Interviewer: The target is an ABM domain-containing protein, or possibly one domain of it: MILEVAVLDVIAGRTPQFEINFNMAKKLISSIEGFADLQLQRCLEQPNRYILLVNWDTLESHTTGFRQSAVYQEWKKLLHEFYNPFPVVQHYELINEA

The starting binder is a nanobody: QVQLQESGGGLVQAGGSLRLSCAASGIAVSEYNAAWYRQTPGKQRERIAIIYLSGNTYYVDSVKGRFTISRDDAKNTMYLQMNSLIPEDTAVYYCNLLGFAYGRLGDFWGRGTQVTVSS

Predicted complex (target, then binder):
Amino acid sequence: MILEVAVLDVIAGRTPQFEINFNMAKKLISSIEGFADLQLQRCLEQPNRYILLVNWDTLESHTTGFRQSAVYQEWKKLLHEFYNPFPVVQHYELINEA
Amino acid sequence: QVQLQESGGGLVQAGGSLRLSCAASGIAVSEYNAAWYRQTPGKQRERIAIIYLSGNTYYVDSVKGRFTISRDDAKNTMYLQMNSLIPEDTAVYYCNLLGFAYGRLGDFWGRGTQVTVSS
Repeated sequence: MILEVAVLDVIAGRTPQFEINFNMAKKLISSIEGFADLQLQRCLEQPNRYILLVNWDTLESHTTGFRQSAVYQEWKKLLHEFYNPFPVVQHYELINEA
Repeated sequence: QVQLQESGGGLVQAGGSLRLSCAASGIAVSEYNAAWYRQTPGKQRERIAIIYLSGNTYYVDSVKGRFTISRDDAKNTMYLQMNSLIPEDTAVYYCNLLGFAYGRLGDFWGRGTQVTVSS
């Protein structure tokens, strides 16, 4: 299990449409083999900021399976117009939990 | 017109078995990931089994080893074999086809079938 993390800064005034488009986009990414689950959380201190958390079976499920798919092209069409700046994506492995 | 129709639900004693079927019309099961979900009152719908286009399968821990997903592309039908049923398996079961085909997202659901496991 590998966690993908991205902090999303959405263009001011565009958050309602971003959330609508995300409801469609989450179905796209959930069709990818190795996708486990996701969460989109909104920052309470900065109303245009979100964190996207996606669990994958393996790093390659995200970096090869999703990123090189036709599905990823549709993901980009739905979401990439909303970002300013474009997010940095990082991957984490679980070390501890309570 | 796309239609998914579940069958095979009902009342069964704990320890028993059921086989759910989901017949598709208007689309080809072979072009989508096929999945079974279940929902108990007051809870969100949970995906419990999926078979991908690759043929690989995934099961949540609560059903692993007891449930088996399959599909028959010639009959355009997917199945869930449910063995060693326990009362906690009582739910409405839904079939789902999800995937990206012909430049479009397809996300199709059956109407659900009730499974009730008595103690």

Where do they meet?

Designer: The binder's CDR3 loop rests on the target's helices, around Lys27 to Ser31 and Ala70 to Glu74. CDR1 reaches target Ser31, and CDR2 gathers around target Glu33 in the adjoining loop. Numbering is sequential along each chain, not an antibody scheme. All structures and binding outcomes here are computed predictions, not measurements.

Interviewer: What happens with Asn33Tyr/Asp107Tyr in the binder?

Designer: Asn33 in CDR1 hydrogen-bonds to the backbone of target Ser31, and Asp107 in CDR3 forms a salt bridge with target Lys27. Computed binding goes down sharply, and no reliable pose emerges. Bulky rings may fit poorly in place of these small polar groups, but the two effects can't be separated.

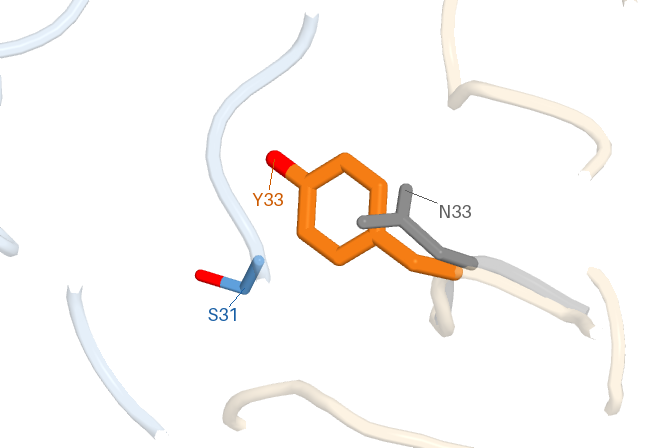
Asn33Tyr laid onto the earlier pose near target Ser31, with the old side chain gray, the new one orange and the target blue. The close-ups each come from a single predicted structure, whose polar contacts are dashed; the description keeps to bonds found in a majority of the models.

Interviewer: And Leu98Ile?

Designer: Leu98 in CDR3 lies against target Ser30 and Ser31. The mutation is predicted to be harmless, without a gain, so the starting sequence remains the working design. Ile98 touches only Ser31, while binder Asn56 and Asp107 stop packing against target Glu33 and Lys27, respectively. A similar hydrophobic side chain apparently suffices.

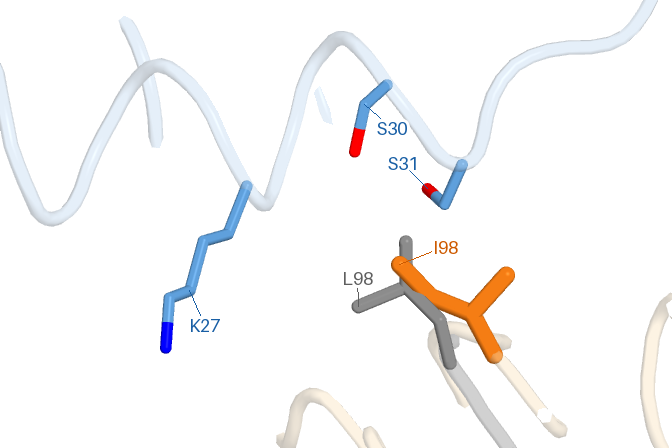
Leu98Ile with target Lys27, Ser30 and Ser31.

Interviewer: What about Asn56Ser/Leu105Arg?

Designer: Asn56 in CDR2 touches and hydrogen-bonds to target Glu33, and Leu105 in CDR3 rests on target Lys27 and Leu28. The pair is predicted to impair binding severely, leaving the binder's placement uncertain. Serine may be too short, or arginine unwelcome beside the positive lysine.

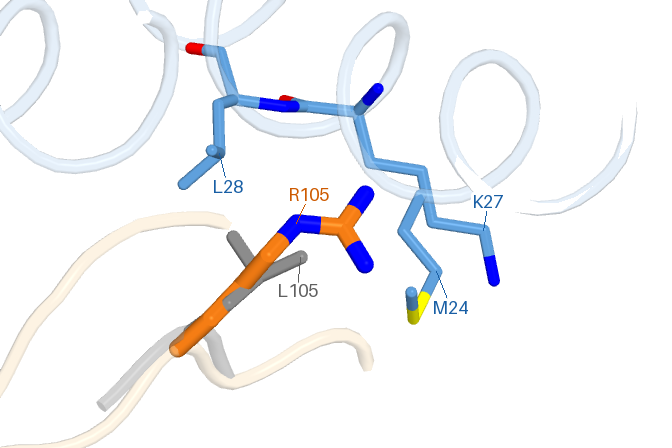
Leu105Arg laid onto the earlier pose, with target Met24, Lys27 and Leu28.

Interviewer: How does Ser54Arg/Leu105His fare?

Designer: Ser54 in CDR2 also hydrogen-bonds to target Glu33, while Leu105 covers target Lys27 and Leu28. This variant is predicted to be very harmful. Arginine could in principle pair with glutamate, but there is no trustworthy structure to inspect, and either mutation could be responsible.

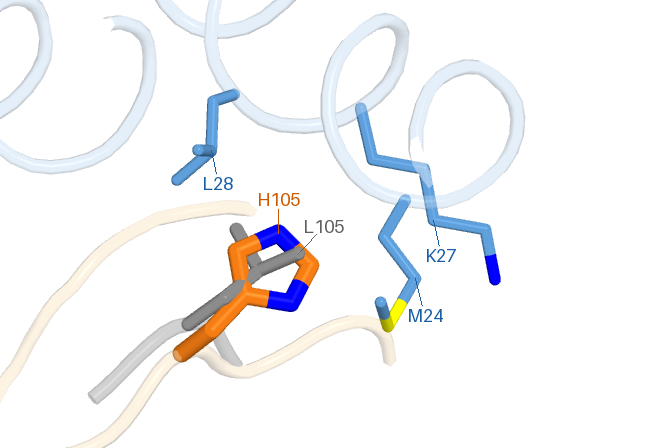
Leu105His laid onto the earlier pose, with target Met24, Lys27 and Leu28.

Interviewer: What does Leu98Lys do?

Designer: It replaces the leucine lying on target Ser30 and Ser31. Computed binding falls steeply, with no dependable pose. Since isoleucine is tolerated, the likely problem is burying a long, charged side chain against the helix.

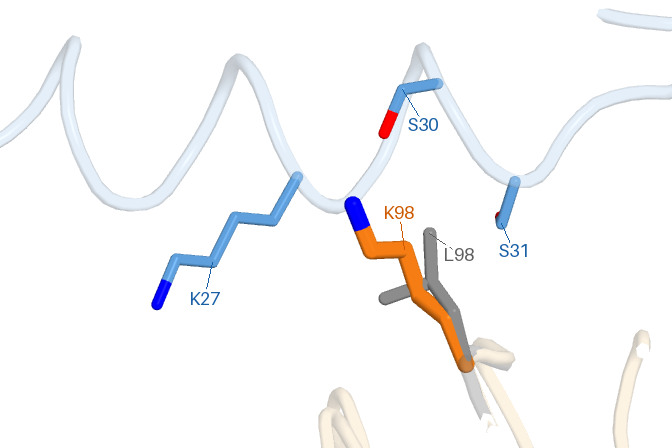
Leu98Lys laid onto the earlier pose, with target Lys27, Ser30 and Ser31.

Interviewer: And Leu98Ile/Gly99Arg?

Designer: Beside that same leucine, Gly99 only grazes target Ser31. The pair is predicted to improve binding and becomes the working design. Ile98 touches Ser31, and Asn56 and Asp107 lose packing as before. The binder's framework Arg47 gains a hydrogen bond to the backbone of target Ser30, and its CDR2 Tyr58 meets target Ala36. Leu98Ile alone is neutral, which points to Arg99, alone or together with Ile98. It makes no lasting target contact, so it may act by shaping the loop.

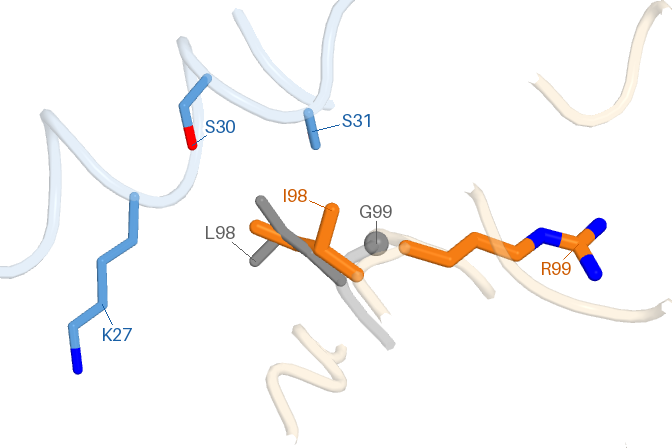
Leu98Ile/Gly99Arg with target Lys27, Ser30 and Ser31.

Interviewer: What comes of Phe100Met?

Designer: Phe100 in CDR3 sits among target Leu28, Ala70, Val71 and Glu74. Methionine is predicted to be very harmful, and the complex has no convincing arrangement. Though hydrophobic, a flexible chain probably can't cover this patch as the broad ring does.

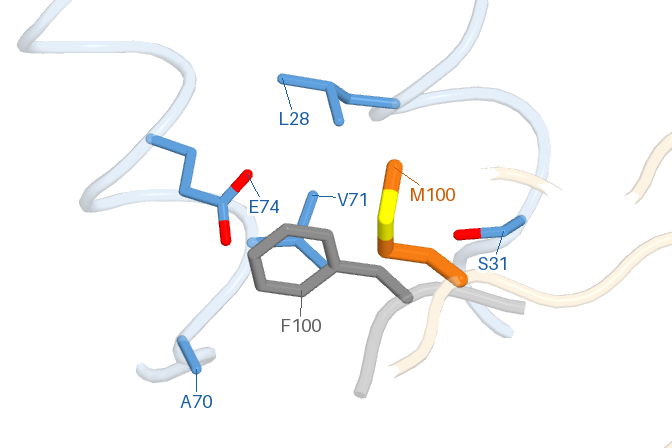
Phe100Met with target Leu28, Ser31, Ala70, Val71 and Glu74.

Interviewer: How about Tyr52Trp?

Designer: Tyr52 in CDR2 leans on target Glu33. Computed binding goes up greatly, and the mutation joins the working design. Trp52 spans target Ser31, Ile32 and Glu33, while binder Arg47 gains a hydrogen bond to the backbone of target Ala36. The larger ring plausibly covers more of the surface where the helix gives way to the loop.

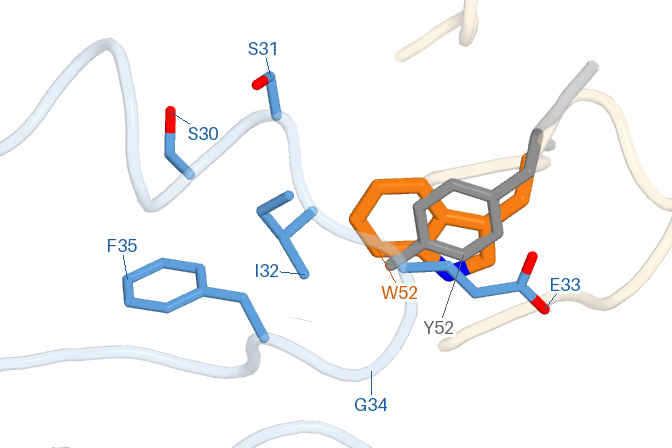
Tyr52Trp with target residues Ser30 through Phe35.

Interviewer: And Phe100Ile/Leu105Trp?

Designer: Both original residues touch target Leu28 within the helical patch. Changing them is predicted to impair binding heavily, and no pose is well supported. The replacements are still hydrophobic, so shape probably matters at one or both positions.

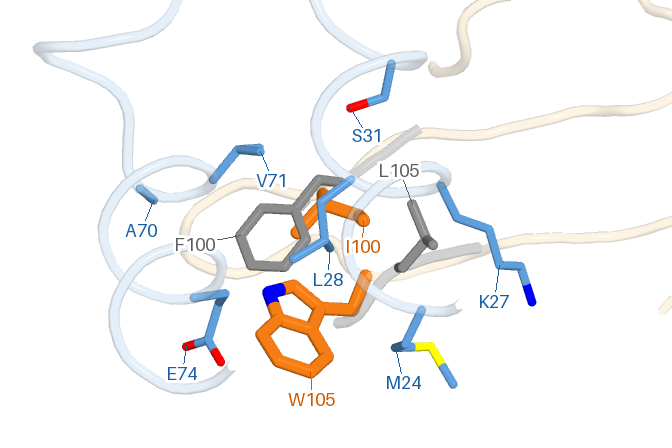
Phe100Ile/Leu105Trp with target Met24, Lys27, Leu28, Ser31, Ala70, Val71 and Glu74.

Interviewer: What does Ser54Pro do?

Designer: It removes the serine that hydrogen-bonds to target Glu33. Computed binding drops a long way. Pro54 touches Glu33 without that bond, though binder Asp107 forms a salt bridge with target Lys27. Serine's particular size and geometry may suit this loop in a way proline's rigid ring doesn't.

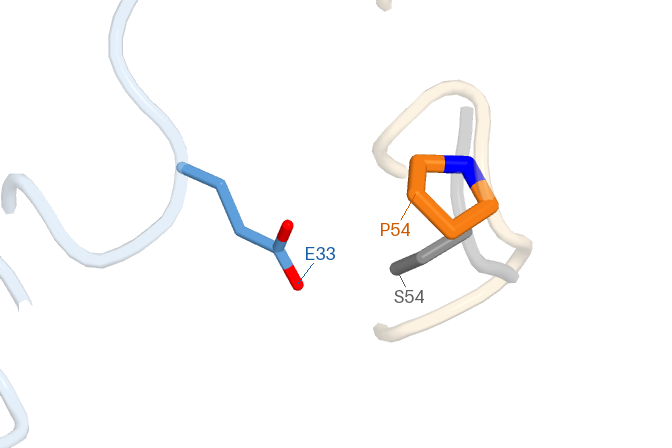
Ser54Pro with target Glu33.

Interviewer: What about Phe100Asn?

Designer: This replaces the ring contacting target Leu28, Ala70, Val71 and Glu74. It is predicted to be strongly harmful, with no credible placement of the binder. A small polar amide presumably matches this mostly hydrophobic patch poorly and, like methionine, lacks the ring's shape.

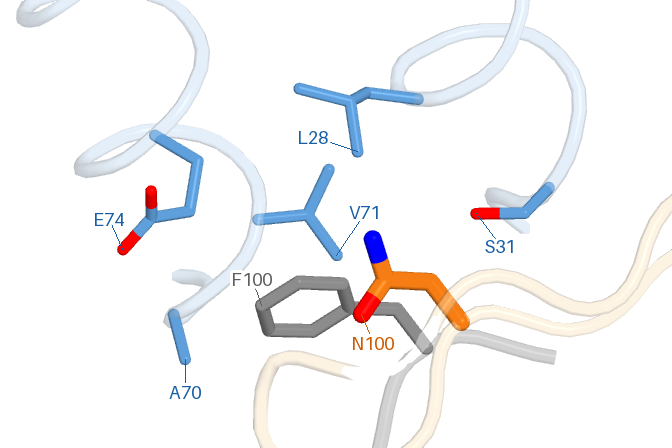
Phe100Asn with target Leu28, Ser31, Ala70, Val71 and Glu74.

Interviewer: And Glu31Ser in the binder?

Designer: Glu31 in CDR1 has no consistent contact with the target. Computed binding stays about level, and the mutation isn't kept. The serine finds no partner either, suggesting this charge matters little.

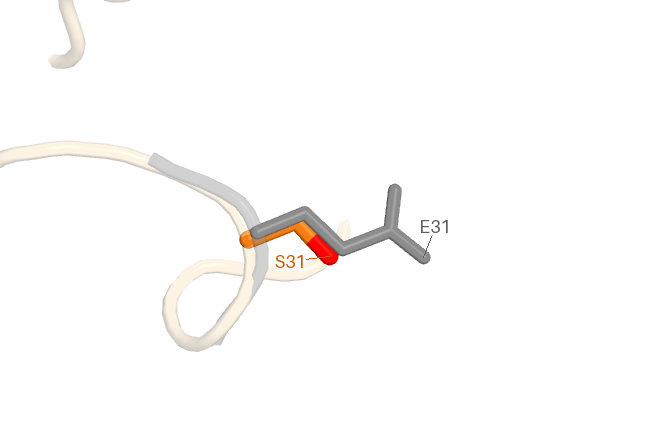
Glu31Ser in the binder, with no target residue close enough to draw.

Interviewer: How does Ser54Asn fare?

Designer: The serine again starts out hydrogen-bonded to target Glu33. Asparagine is predicted to impair binding greatly. Yet it also bonds to Glu33, so the contacts don't explain the loss. Taken with proline, it suggests the position needs something both small and polar.

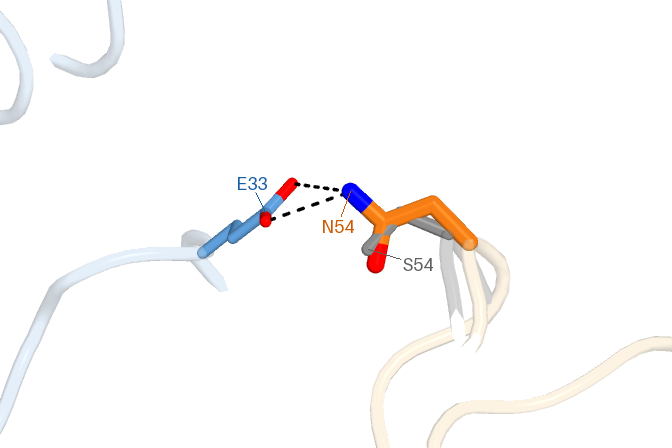
Ser54Asn with target Glu33.

Interviewer: What happens with Ala28Thr?

Designer: The binder's Ala28, in CDR1, doesn't steadily engage the target. The mutation is predicted to be harmless but isn't adopted. Threonine also stays out of contact, so its hydroxyl seems to add nothing.

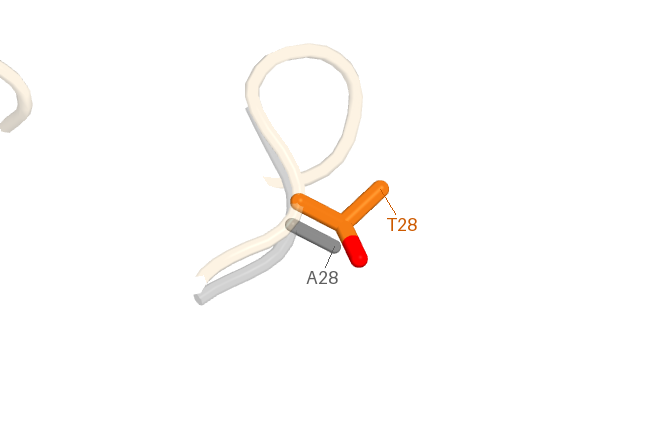
Ala28Thr, with no target residue close enough to draw.

Interviewer: And Val29Ile?

Designer: Val29, next along CDR1, also lacks a regular target partner. Computed binding hardly moves, and the working design stands. Isoleucine's extra carbon brings no new contact.

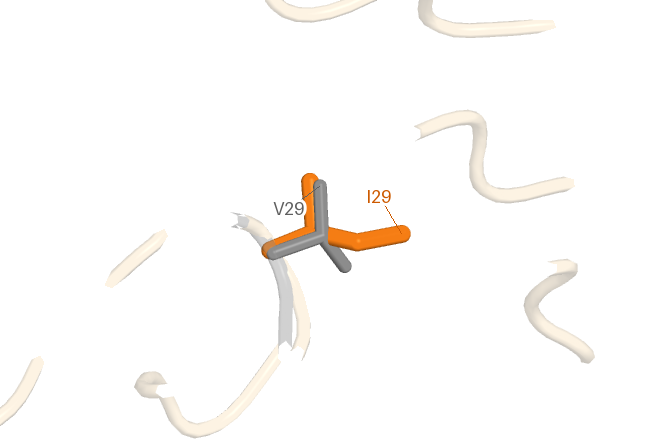
Val29Ile, with no target residue within drawing range.

Interviewer: What about Tyr58Met/Phe100Ile?

Designer: Tyr58 now rests on target Met1 and Ala36, and Phe100 occupies its helical patch. Together the mutations are predicted to be very harmful. Met58 touches target Gly34, Phe35, Ala36 and Asp57. Ile100 touches target Leu28, Ser31 and Val71, missing Ala70 and Glu74. Binder Trp52 loses target Ser31 and binder Leu105 loses target Leu28, although Asp107 gains its salt bridge to target Lys27. Losing the Phe100 ring is a plausible cause, given the single mutations there, but Met58's share is unknown.

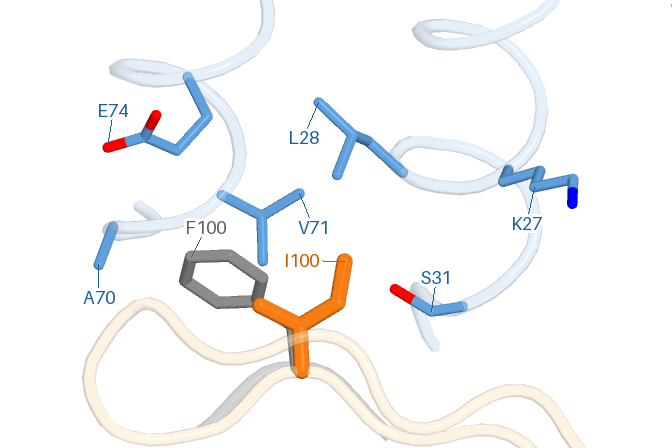
Phe100Ile with target Lys27, Leu28, Ser31, Ala70, Val71 and Glu74.

Interviewer: What does Leu105Lys do?

Designer: Leu105 lies against target Lys27 and Leu28. With lysine there, computed binding goes far down, and the pose is unresolved. A compact hydrophobic group probably suits Leu28 and the carbon stem of Lys27. That would also fit the paired variants carrying arginine, histidine or tryptophan here.

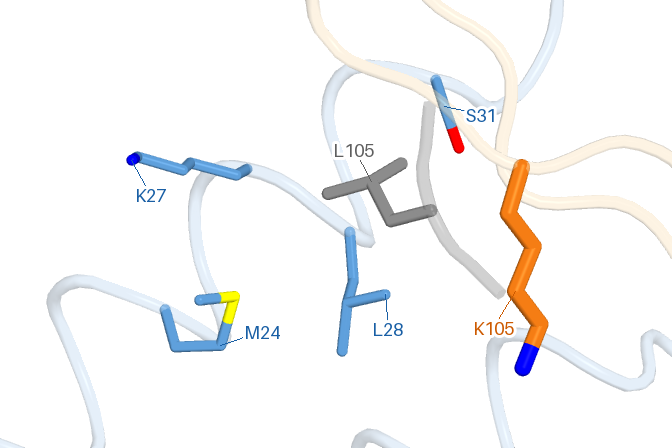
Leu105Lys laid onto the earlier pose, with target Met24, Lys27, Leu28 and Ser31.

Interviewer: And Val29Leu/Glu31Ser?

Designer: Neither CDR1 residue holds a target contact. The pair is predicted to be harmless, with no gain to carry forward. The replacements also stay unengaged, which probably explains the tolerance.

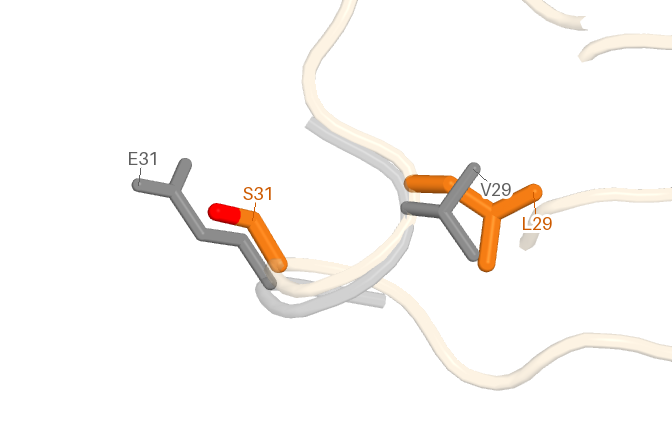
Val29Leu/Glu31Ser, with no target residue near enough to show.

Interviewer: How about Ala28Thr/Thr57Ile?

Designer: Neither Ala28 in CDR1 nor Thr57 in CDR2 consistently touches the target. Computed binding is essentially unchanged, and the variant isn't kept. The new residues make no firm contacts either. Binder Arg47 and Tyr58 let go of target Ala36, and Trp52 of target Ser31, so those particular contacts may be dispensable.

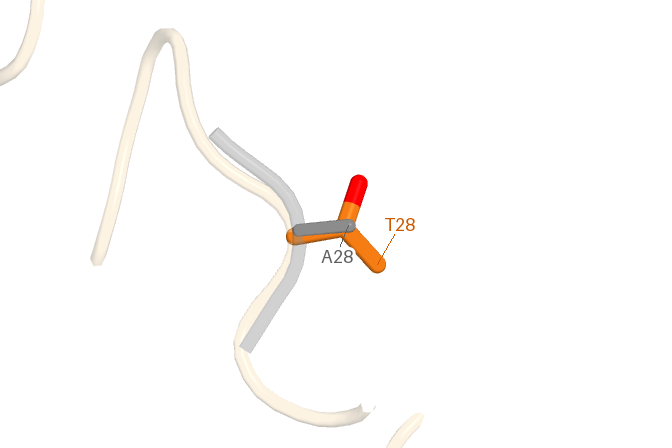
Ala28Thr, with no target residue within drawing range.

Interviewer: Which design comes out best overall?

Designer: The one carrying Tyr52Trp/Leu98Ile/Gly99Arg. Its computed binding is far above the start's, and its interface is predicted with confidence. Its sequence is: QVQLQESGGGLVQAGGSLRLSCAASGIAVSEYNAAWYRQTPGKQRERIAIIWLSGNTYYVDSVKGRFTISRDDAKNTMYLQMNSLIPEDTAVYYCNLIRFAYGRLGDFWGRGTQVTVSS

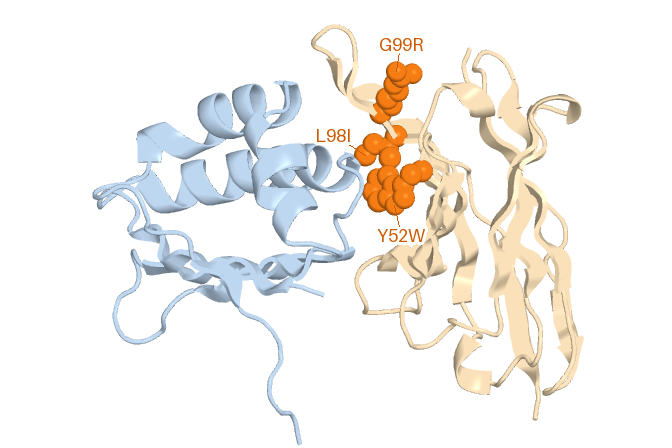
The whole final complex, with the target pale blue, the binder pale orange and side chains that differ from the start as orange spheres.

Interviewer: So what does this target want from a binder?

Designer: On the helices, the predictions favor well-fitted hydrophobic side chains: aromatic Phe100 against target Leu28, Ala70, Val71 and Glu74, Leu105 against target Lys27 and Leu28, and isoleucine or leucine at 98 against target Ser31. Arg99 is favored alongside Ile98, probably indirectly.

Around the target's loop, they favor a broad Trp52 across Ser31 to Glu33, with small Ser54 and polar Asn56 hydrogen-bonding to Glu33. Binder Arg47 bonds to the backbone of target Phe35 and Ala36, and Tyr58 meets target Met1 and Ala36, though no variant changes position 47, 56 or 58 alone.

They disfavor lysine at binder positions 98 and 105, losing the ring at 100, and proline or a larger side chain at 54, even one that keeps a hydrogen bond. The mutations at binder positions 28, 29, 31 and 57 leave predicted binding about where it is.